The target was Holliday junction resolvase.

Target sequence: MFSNKKGYRVERKIRLMLSESGWHVIRSGGSLGEYDLIAFKRKKCVFFQVKSTSKKSLYYYGYSKPSFFGFPFLLVVDFGYGNIRILKPKKRVRSTEGEKFKEYLRKNT

Starting binder sequence: MKKRKVSKKKLKRIMKKLEKRFKKKGKEKEYEDLLEIVEDLMAENGNGNEISEEQFEFLEALLKAIQ

Computed backbone of the complex, before any changes:
Amino acid sequence: MFSNKKGYRVERKIRLMLSESGWHVIRSGGSLGEYDLIAFKRKKCVFFQVKSTSKKSLYYYGYSKPSFFGFPFLLVVDFGYGNIRILKPKKRVRSTEGEKFKEYLRKNT
Amino acid sequence: MKKRKVSKKKLKRIMKKLEKRFKKKGKEKEYEDLLEIVEDLMAENGNGNEISEEQFEFLEALLKAIQ
């Protein structure tokens, strides 16, 4: 059981963006909360945690290793105003860091 | 991380459960892509017949999540 309604709306947006790019997306559904989404397609599987903030930086205190079960783990941060970033987990994420999520999706279509 | 192997029988059983749940949700195409991932996992283990316990835990996490 996660999250407030704002967190749910951002997660849903990210799920829809992934689905529109050809990923099959499954919500974690109450794992230990270390990841929100399991996304896979032919030959690829990635675990995602989705965060959002209205500030210029996000401080992330969750699971910090680069993988789950041998598959990549990536942090997706929605900074608002269309600025969605994706990167390996790290403690402080500035709104200018990482790759733009839409570019990540295009490269992994 | 332990590299113990899971028998082909145990793998077959969990894949049948996954297939049923994907079909129930109307996600048969997704199940087909999962099969390719599993084949790649088995190839990583050298003889193509087995997966590790960690890889089996991945399948269990999927099974739990797709409920």
């Amino acid at each position: 059981m996660f999250s407030n309604k704002k967190g749910y709306r951002v997660e849903r947006k990210i799920r829809l963006m992934l689905s529109e790019s050809g990923w099959h997306v499954i919500r974690s559904g109450g794992s230990l909360g270390e990841y929100d989404l399991i996304a896979f397609k032919r030959k690829k599987c990635v675990f995602f945690q989705v965060k959002s903030t209205s500030k210029k930086s996000l401080y992330y205190y969750g699971y910090s290793k680069p993988s789950f079960f041998g598959f990549p783990f990536l942090l997706v941060v929605d900074f608002g105003y269309g600025n969605i970033r994706i990167l390996k987990p790290k403690k402080r994420v500035r709104s200018t860091e990482g790759e733009k999520f839409k570019e990540y999706l295009r490269k992994n279509t | 991380m332990k590299k113990r192997k899971v028998s082909k029988k145990k793998l077959k059983r969990i894949m049948k459960k996954l297939e049923k749940r994907f079909k129930k949700k109307g996600k048969e195409k997704e199940y087909e892509d999962l099969l390719e991932i599993v084949e790649d996992l088995m190839a990583e283990n050298g003889n193509g017949n087995e997966i590790s316990e960690e890889q089996f835990e991945f399948l269990e996490a999927l099974l739990k999540a797709i409920q």

All structures and binding effects described here were computed, not measured in a laboratory.

## Trial 1: Glu36Asp, Glu57Trp

With Glu36Asp and Glu57Trp, predicted association was strongly disfavored relative to the starting binder, which remained the parent sequence. The shorter Asp36 kept the salt bridge to target Arg42, and Trp57 lay against target Phe69 as glutamate had. These unchanged contacts did not explain the drop.

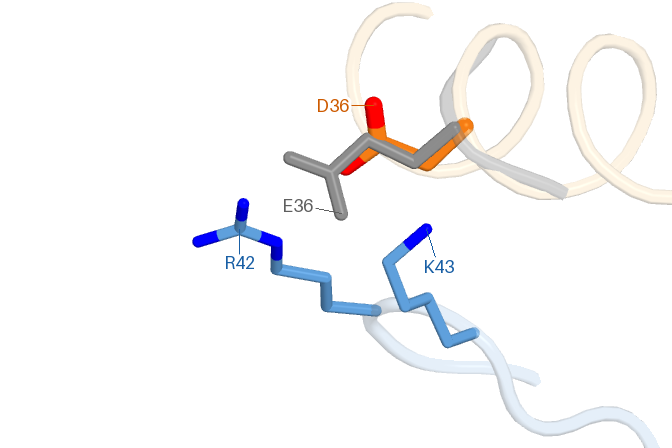
Glu36Asp beside target Arg42 and Lys43, with the old side chain gray, the new one orange and target residues blue. Here and below, any dashes link polar atoms that lie close in one sampled model; the text follows the consensus of the predictions, so the two can differ.

## Trial 2: Glu30Ile, Phe58Tyr, Leu62Ile

Glu30Ile, Phe58Tyr and Leu62Ile greatly weakened predicted binding and were discarded. Previously, Glu30 had touched target His24 and Phe40, Leu62 had met target Ile38, and Phe58 had nestled among target Cys45, Phe47, Phe69 and Phe71. The variant could not be placed reliably. Burying tyrosine's hydroxyl in that nonpolar cluster may have been costly.

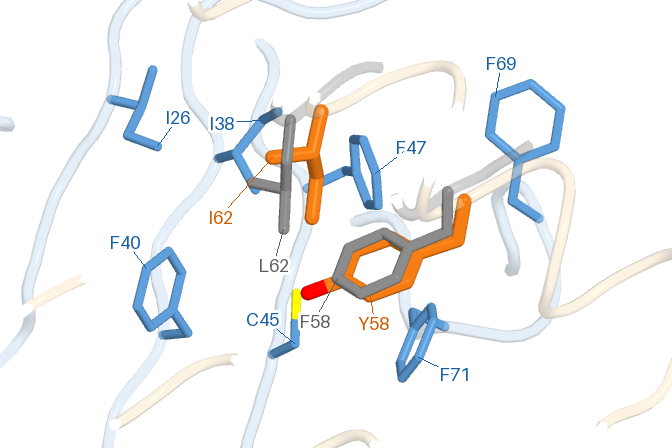
Phe58Tyr and Leu62Ile near target Ile38, Cys45, Phe47, Phe69 and Phe71.

## Trial 3: Phe22Val, Ala65Thr

Phe22Val with Ala65Thr was a large predicted impairment, so the parent sequence stayed. Phe22 in helix 1 had reached target Ile26 and Phe40, while Ala65 in helix 3 had rested on target Ser28. No dependable complex emerged. Both new residues were beta-branched, which might have strained their helices.

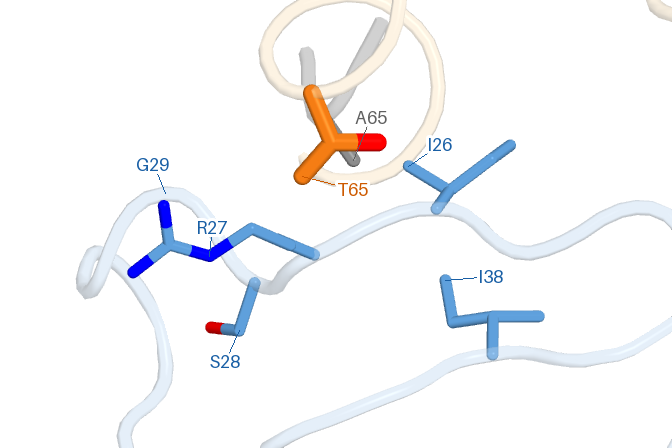
Ala65Thr near target Ile26, Ser28 and Ile38.

## Trial 4: Asp33Asn, Ile37Val, Glu54Asp

For the binder carrying Asp33Asn, Ile37Val and Glu54Asp, modelled association fell far below that of the parent sequence, which was retained. Asp33 had hydrogen-bonded to target His24, Ile37 had contacted target Phe40, Lys43 and Phe71, and Glu54 had touched target Phe69. Though conservative, the replacements removed a charge and shortened side chains, and the binder's placement became uncertain.

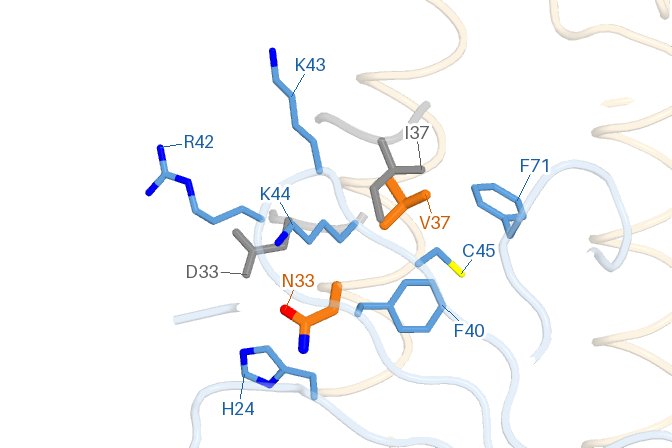
Ile37Val and Asp33Asn with target His24, Phe40, Arg42 and Phe71.

## Trial 5: Glu30Lys, Glu36Tyr

The computed effect of Glu30Lys and Glu36Tyr was much weaker binding, and neither was kept. Glu30 had adjoined target His24 and Phe40, and Glu36 had paired with target Arg42. The new contacts were unresolved, but making helix 2 less acidic plausibly suited this basic region poorly.

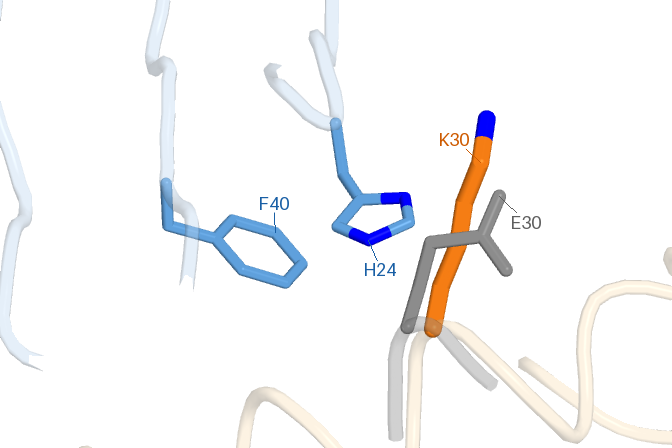
Glu30Lys beside target His24 and Phe40.

## Trial 6: Lys3Asn, Glu30Tyr

Lys3Asn with Glu30Tyr was a predicted improvement, and both entered the parent sequence. Tyr30 kept glutamate's contacts with target His24 and Phe40 and added Ile26. Binder Lys29 gained target His24, while binder Phe22 lost target Phe40. The ring may have covered this partly hydrophobic patch better, although Lys3Asn, in a loop without lasting target contact, was not tested separately.

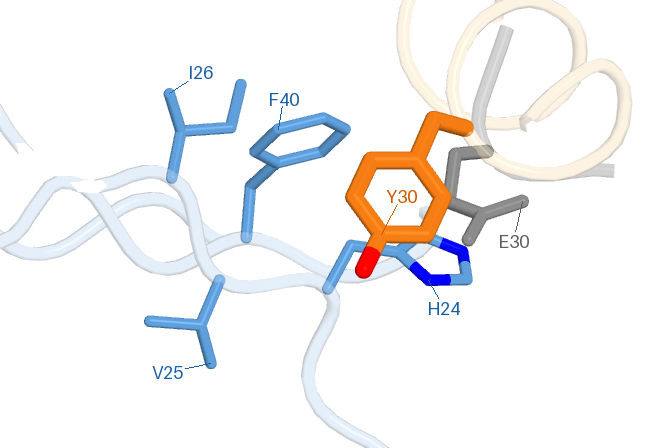
Glu30Tyr with target His24, Ile26 and Phe40.

## Trial 7: Tyr30Glu, Glu32Asn, Asp40Glu

With Tyr30Glu, Glu32Asn and Asp40Glu, predicted association was disfavored, leaving the parent sequence unchanged. Restoring Glu30 reversed the preceding contact changes, and binder Ala65 also lost target Ser28. Glu40 kept aspartate's salt bridge to target Lys43 and added packing there, while position 32 had no stable partner either way. Reduced coverage around target Ile26 was one possible cause.

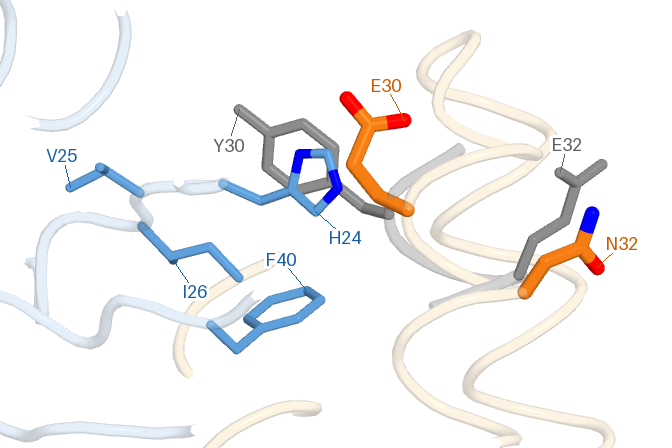
Tyr30Glu and Glu32Asn with target His24, Ile26 and Phe40.

## Trial 8: Lys29Asn, Glu36Asp, Ile37Val

Lys29Asn, Glu36Asp and Ile37Val sharply weakened modelled binding and were dropped. Asn29 only grazed target His24, where lysine had packed. Asp36 scarcely reached target Arg42 and Lys43, losing the salt bridge that Glu36 made to Lys43 in this parent sequence. Val37 kept target Phe71 but traded Phe40 for Lys43, which binder Asp40 also leaned on. Helix 2 apparently needed the longer side chains.

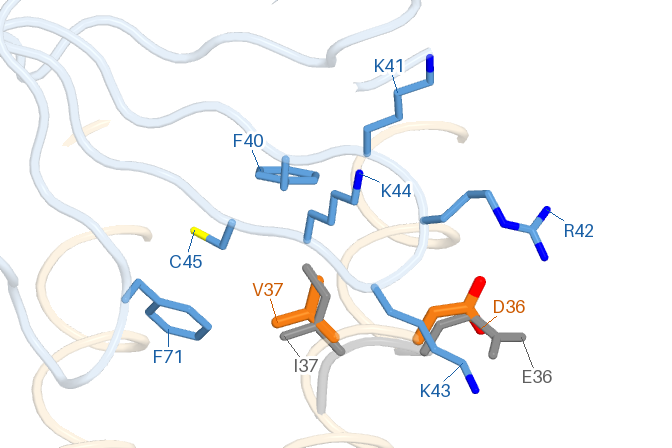
Ile37Val and Glu36Asp near target Phe40, Arg42, Lys43 and Phe71.

## Trial 9: Asp33Glu, Glu36Asp, Phe58Ile

Asp33Glu, Glu36Asp and Phe58Ile amounted to a severe computed impairment and were rejected. No convincing bound arrangement was found. Swapping the acids' lengths may have misaligned them with target His24 and Arg42, while isoleucine lacked the flat ring that Phe58 had offered the target's aromatic cluster.

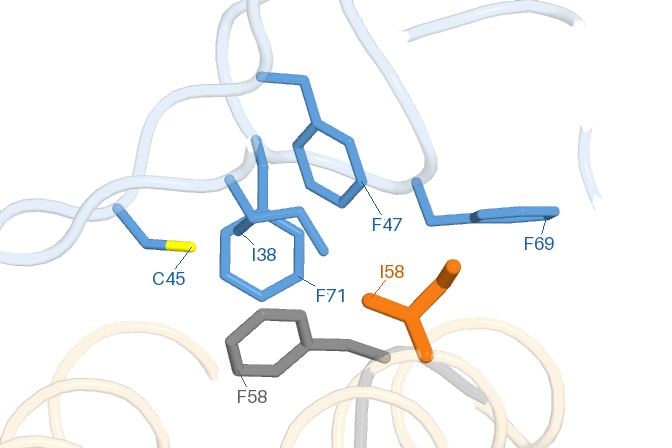
Phe58Ile among target Cys45, Phe47, Phe69 and Phe71.

## Trial 10: Tyr30Ala, Ile51Val, Leu62Ile

For the binder carrying Tyr30Ala, Ile51Val and Leu62Ile, predicted association was favored, making it the parent sequence. Ala30 kept target His24 and Phe40 but released Ile26, which binder Ile62 now touched alongside target Ile38. Binder Phe22 regained target Phe40, and loop position 51 still lacked persistent contact. Helix 3 may have taken over tyrosine's job. Ile62 also looked less likely to have caused the loss in trial 2.

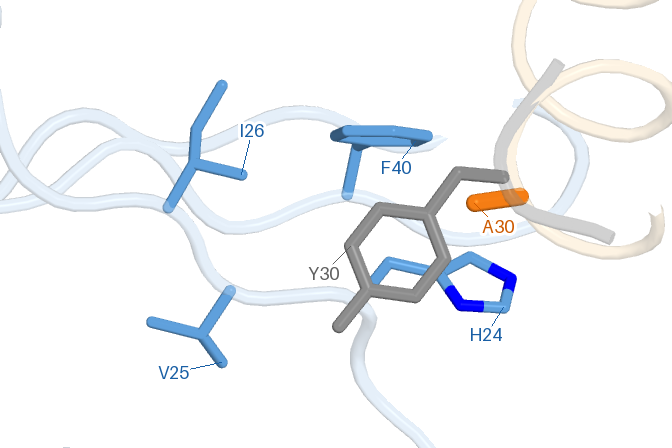
Tyr30Ala beside target His24, Ile26 and Phe40.

## Trial 11: Lys29Glu, Ala65Leu

Lys29Glu and Ala65Leu were predicted to weaken binding greatly, and the pair was not adopted. Leu65 kept alanine's contacts with target Ile26 and Ser28 and added Ile38, whereas Glu29 hardly met target His24. Losing lysine's packing or charge could have been responsible, as could crowding by leucine.

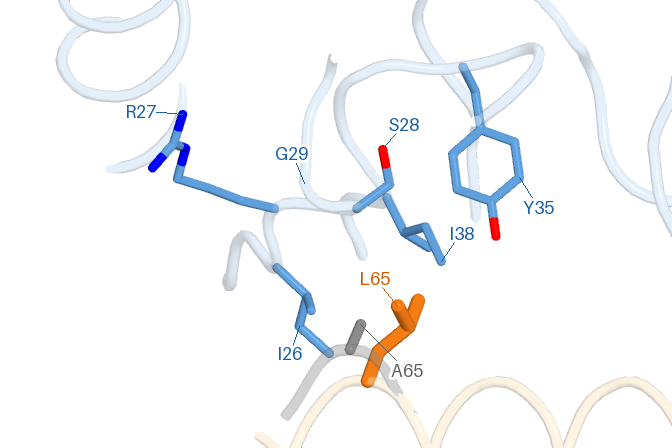
Ala65Leu near target Ile26, Ser28 and Ile38.

## Trial 12: Ala30Ser, Ile37Tyr, Asp40Arg

Ala30Ser, Ile37Tyr and Asp40Arg gave a major predicted impairment and were set aside. Without a trustworthy complex, only the old contacts offered clues. Arginine replaced the acid paired with target Lys43, inviting repulsion. Tyrosine may have overfilled Ile37's space against target Phe40 and Phe71, and serine added polarity where alanine had met target Phe40.

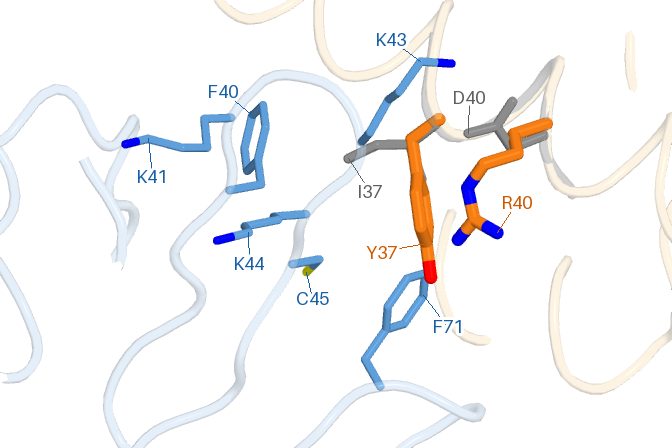
Ile37Tyr and Asp40Arg overlaid on the parent sequence's pose, near target Phe40, Lys43 and Phe71.

## Trial 13: Asp33Tyr, Leu41Met, Lys64Tyr

With Asp33Tyr, Leu41Met and Lys64Tyr, computed association was heavily disfavored, and the parent sequence stood. The variant's orientation was unclear. Asp33 had fitted against target His24, Phe40, Lys41 and Arg42, where a bulky ring probably could not reproduce its hydrogen bond. Leu41 had touched target Phe71, so methionine might also have mattered. Lys64 had no regular partner.

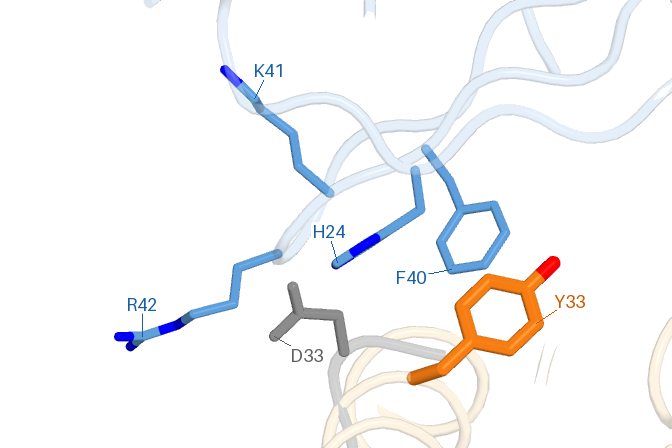
Asp33Tyr superimposed on the parent sequence's pose, with target His24, Phe40, Lys41 and Arg42.

## Trial 14: Glu57Asp, Phe58Tyr, Ala65Arg

Glu57Asp, Phe58Tyr and Ala65Arg left expected binding far weaker and went no further. As before, a Tyr58 variant had no well-defined placement. Its hydroxyl remained a suspect, but so did a long, charged arginine beside target Ile26 and Ser28, and a shorter acid at target Phe69.

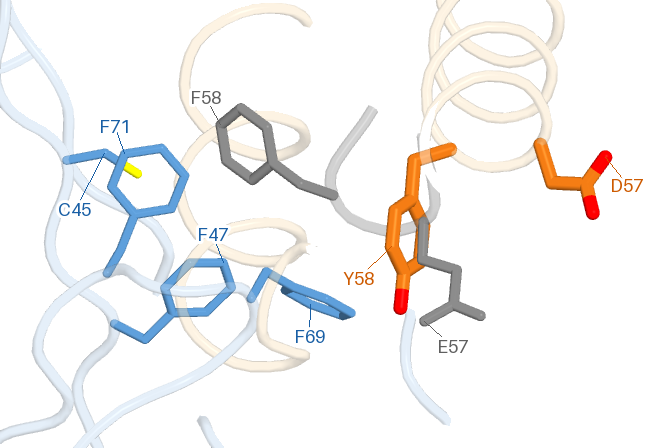
Phe58Tyr and Glu57Asp mapped onto the parent sequence's pose, near target Cys45, Phe47, Phe69 and Phe71.

## Trial 15: Glu57Asp, Phe58Val, Lys64Leu

Glu57Asp, Phe58Val and Lys64Leu were a large modelled setback and were discarded. Val58 still touched target Phe47, Phe69 and Phe71 but no longer reached Cys45. Asp57 kept target Phe69, binder Ala61 lost it, and position 64 remained unengaged. Valine probably underfilled the space that phenylalanine had occupied.

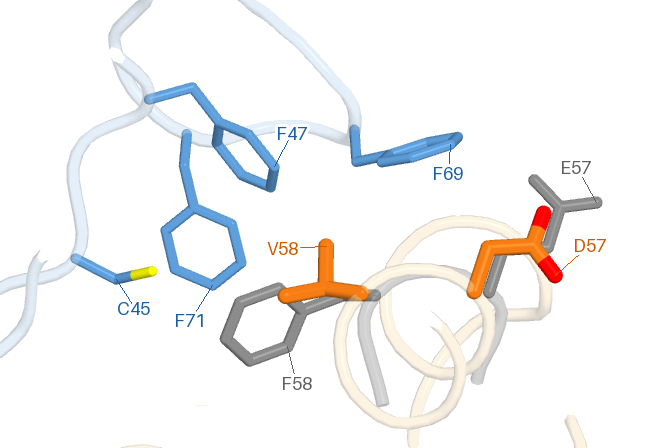
Phe58Val and Glu57Asp with target Cys45, Phe47, Phe69 and Phe71.

## Trial 16: Leu34Ala, Glu36Gln, Ile37Leu

For the binder carrying Leu34Ala, Glu36Gln and Ile37Leu, predicted association was much less favorable, so nothing carried forward. Its binding geometry was uncertain. Leu34 and Ile37 had both pressed on target Phe40, and trimming one while reshaping the other may have loosened that fit. Neutral glutamine also could not preserve the salt bridge to target Arg42.

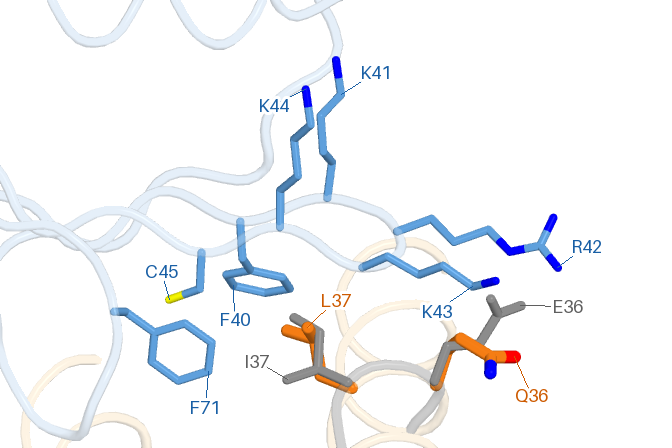
Ile37Leu and Glu36Gln placed on the parent sequence's pose, near target Phe40, Arg42, Lys43 and Phe71.

## Trial 17: Ala30Leu, Glu36Ala, Glu57Lys

Ala30Leu, Glu36Ala and Glu57Lys cut computed binding steeply and were not retained. Leu30 added target Ile26 and Lys57 stayed on target Phe69, but Ala36 lost the bridge to target Arg42, touching Lys43 instead. Binder Asp33 lost packing against target His24 and Lys41, and target Phe40 exchanged binder Phe22 for Ile62. The extra hydrophobic contact seemingly could not offset the disturbed polar network.

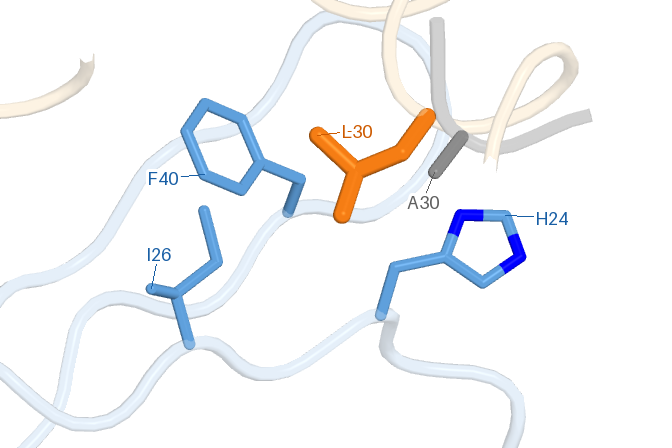
Ala30Leu beside target His24, Ile26 and Phe40.

## Trial 18: Ala30Glu, Leu34Met, Ala61Met

Ala30Glu, Leu34Met and Ala61Met brought a steep predicted decline, and the parent sequence remained. Positions 30 and 34 kept their partners, while Met61 extended beyond target Phe69 to Tyr35, Ile38 and Phe47. Touching more residues was no guarantee of improvement, and the contacts left this result unexplained.

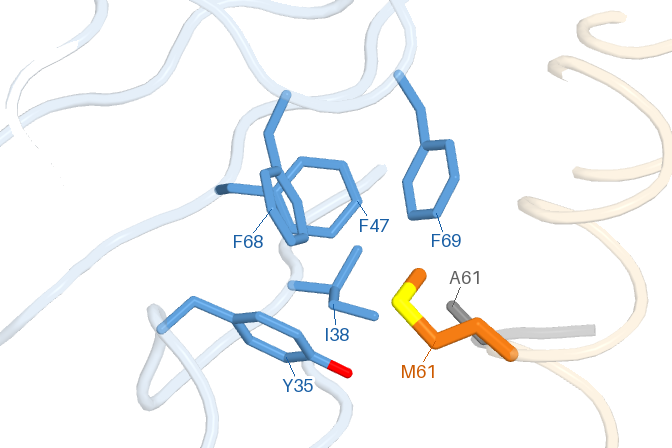
Ala61Met among target Tyr35, Ile38, Phe47 and Phe69.

## Trial 19: Met1Asn, Ala61Thr, Ala65Leu

With Met1Asn, Ala61Thr and Ala65Leu, predicted association was favored over the parent sequence, and all were kept. Like the alanines before them, Thr61 met target Phe69 and Leu65 met target Ile26 and Ser28. Position 1 had no consistent contact before or after. The larger side chains perhaps fitted more snugly, though none was tested alone. Leu65's acceptance suggested that trial 11 had suffered from Lys29Glu, or that leucine depended on its accompanying replacements.

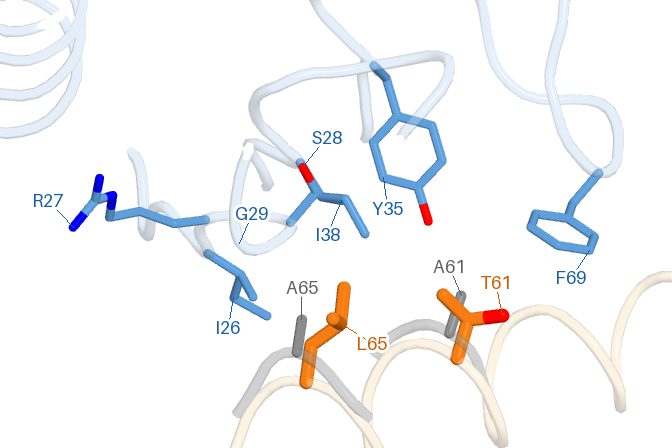
Ala65Leu and Ala61Thr with target Ile26, Ser28, Ile38 and Phe69.

## What the predictions favored

The best design came from trial 19 and was predicted to bind far better than the start. It carried Met1Asn, Lys3Asn, Glu30Ala, Ile51Val, Ala61Thr, Leu62Ile and Ala65Leu.

Final binder sequence: NKNRKVSKKKLKRIMKKLEKRFKKKGKEKAYEDLLEIVEDLMAENGNGNEVSEEQFEFLETILKLIQ

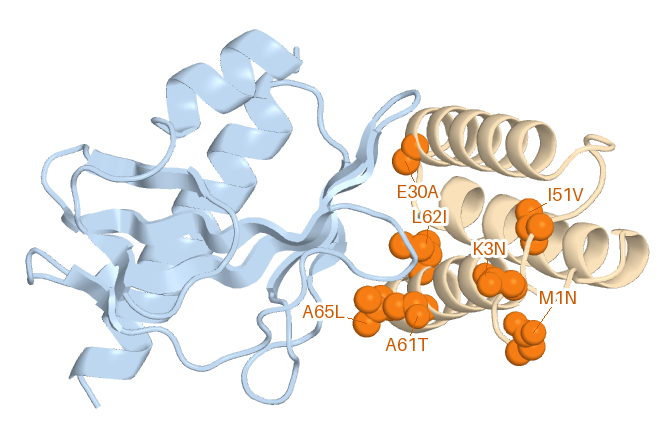
The final complex, with the target pale blue, the binder pale orange and side chains differing from the start as orange spheres.

The confidently modelled interface had a hydrophobic center. The predictions favored phenylalanine at binder position 58, against target Cys45, Phe47, Phe69 and Phe71, and isoleucine at 37, against target Phe40 and Phe71, supported by binder Phe22 and Leu41. Aliphatic side chains at binder positions 62, 65 and 66 covered target Ile26. Alanine or threonine suited position 61, while position 30 accepted tyrosine, or alanine alongside Ile62.

At the polar edge, the predictions favored binder Lys29 and Asp33 at target His24, with binder Glu36 and Asp40 pairing with target Arg42 and Lys43. The changes to avoid, all inferred from combined replacements, were removing or resizing those acids, substituting binder Lys29, Ile37 or Phe58, and placing methionine at 61 or arginine at 65.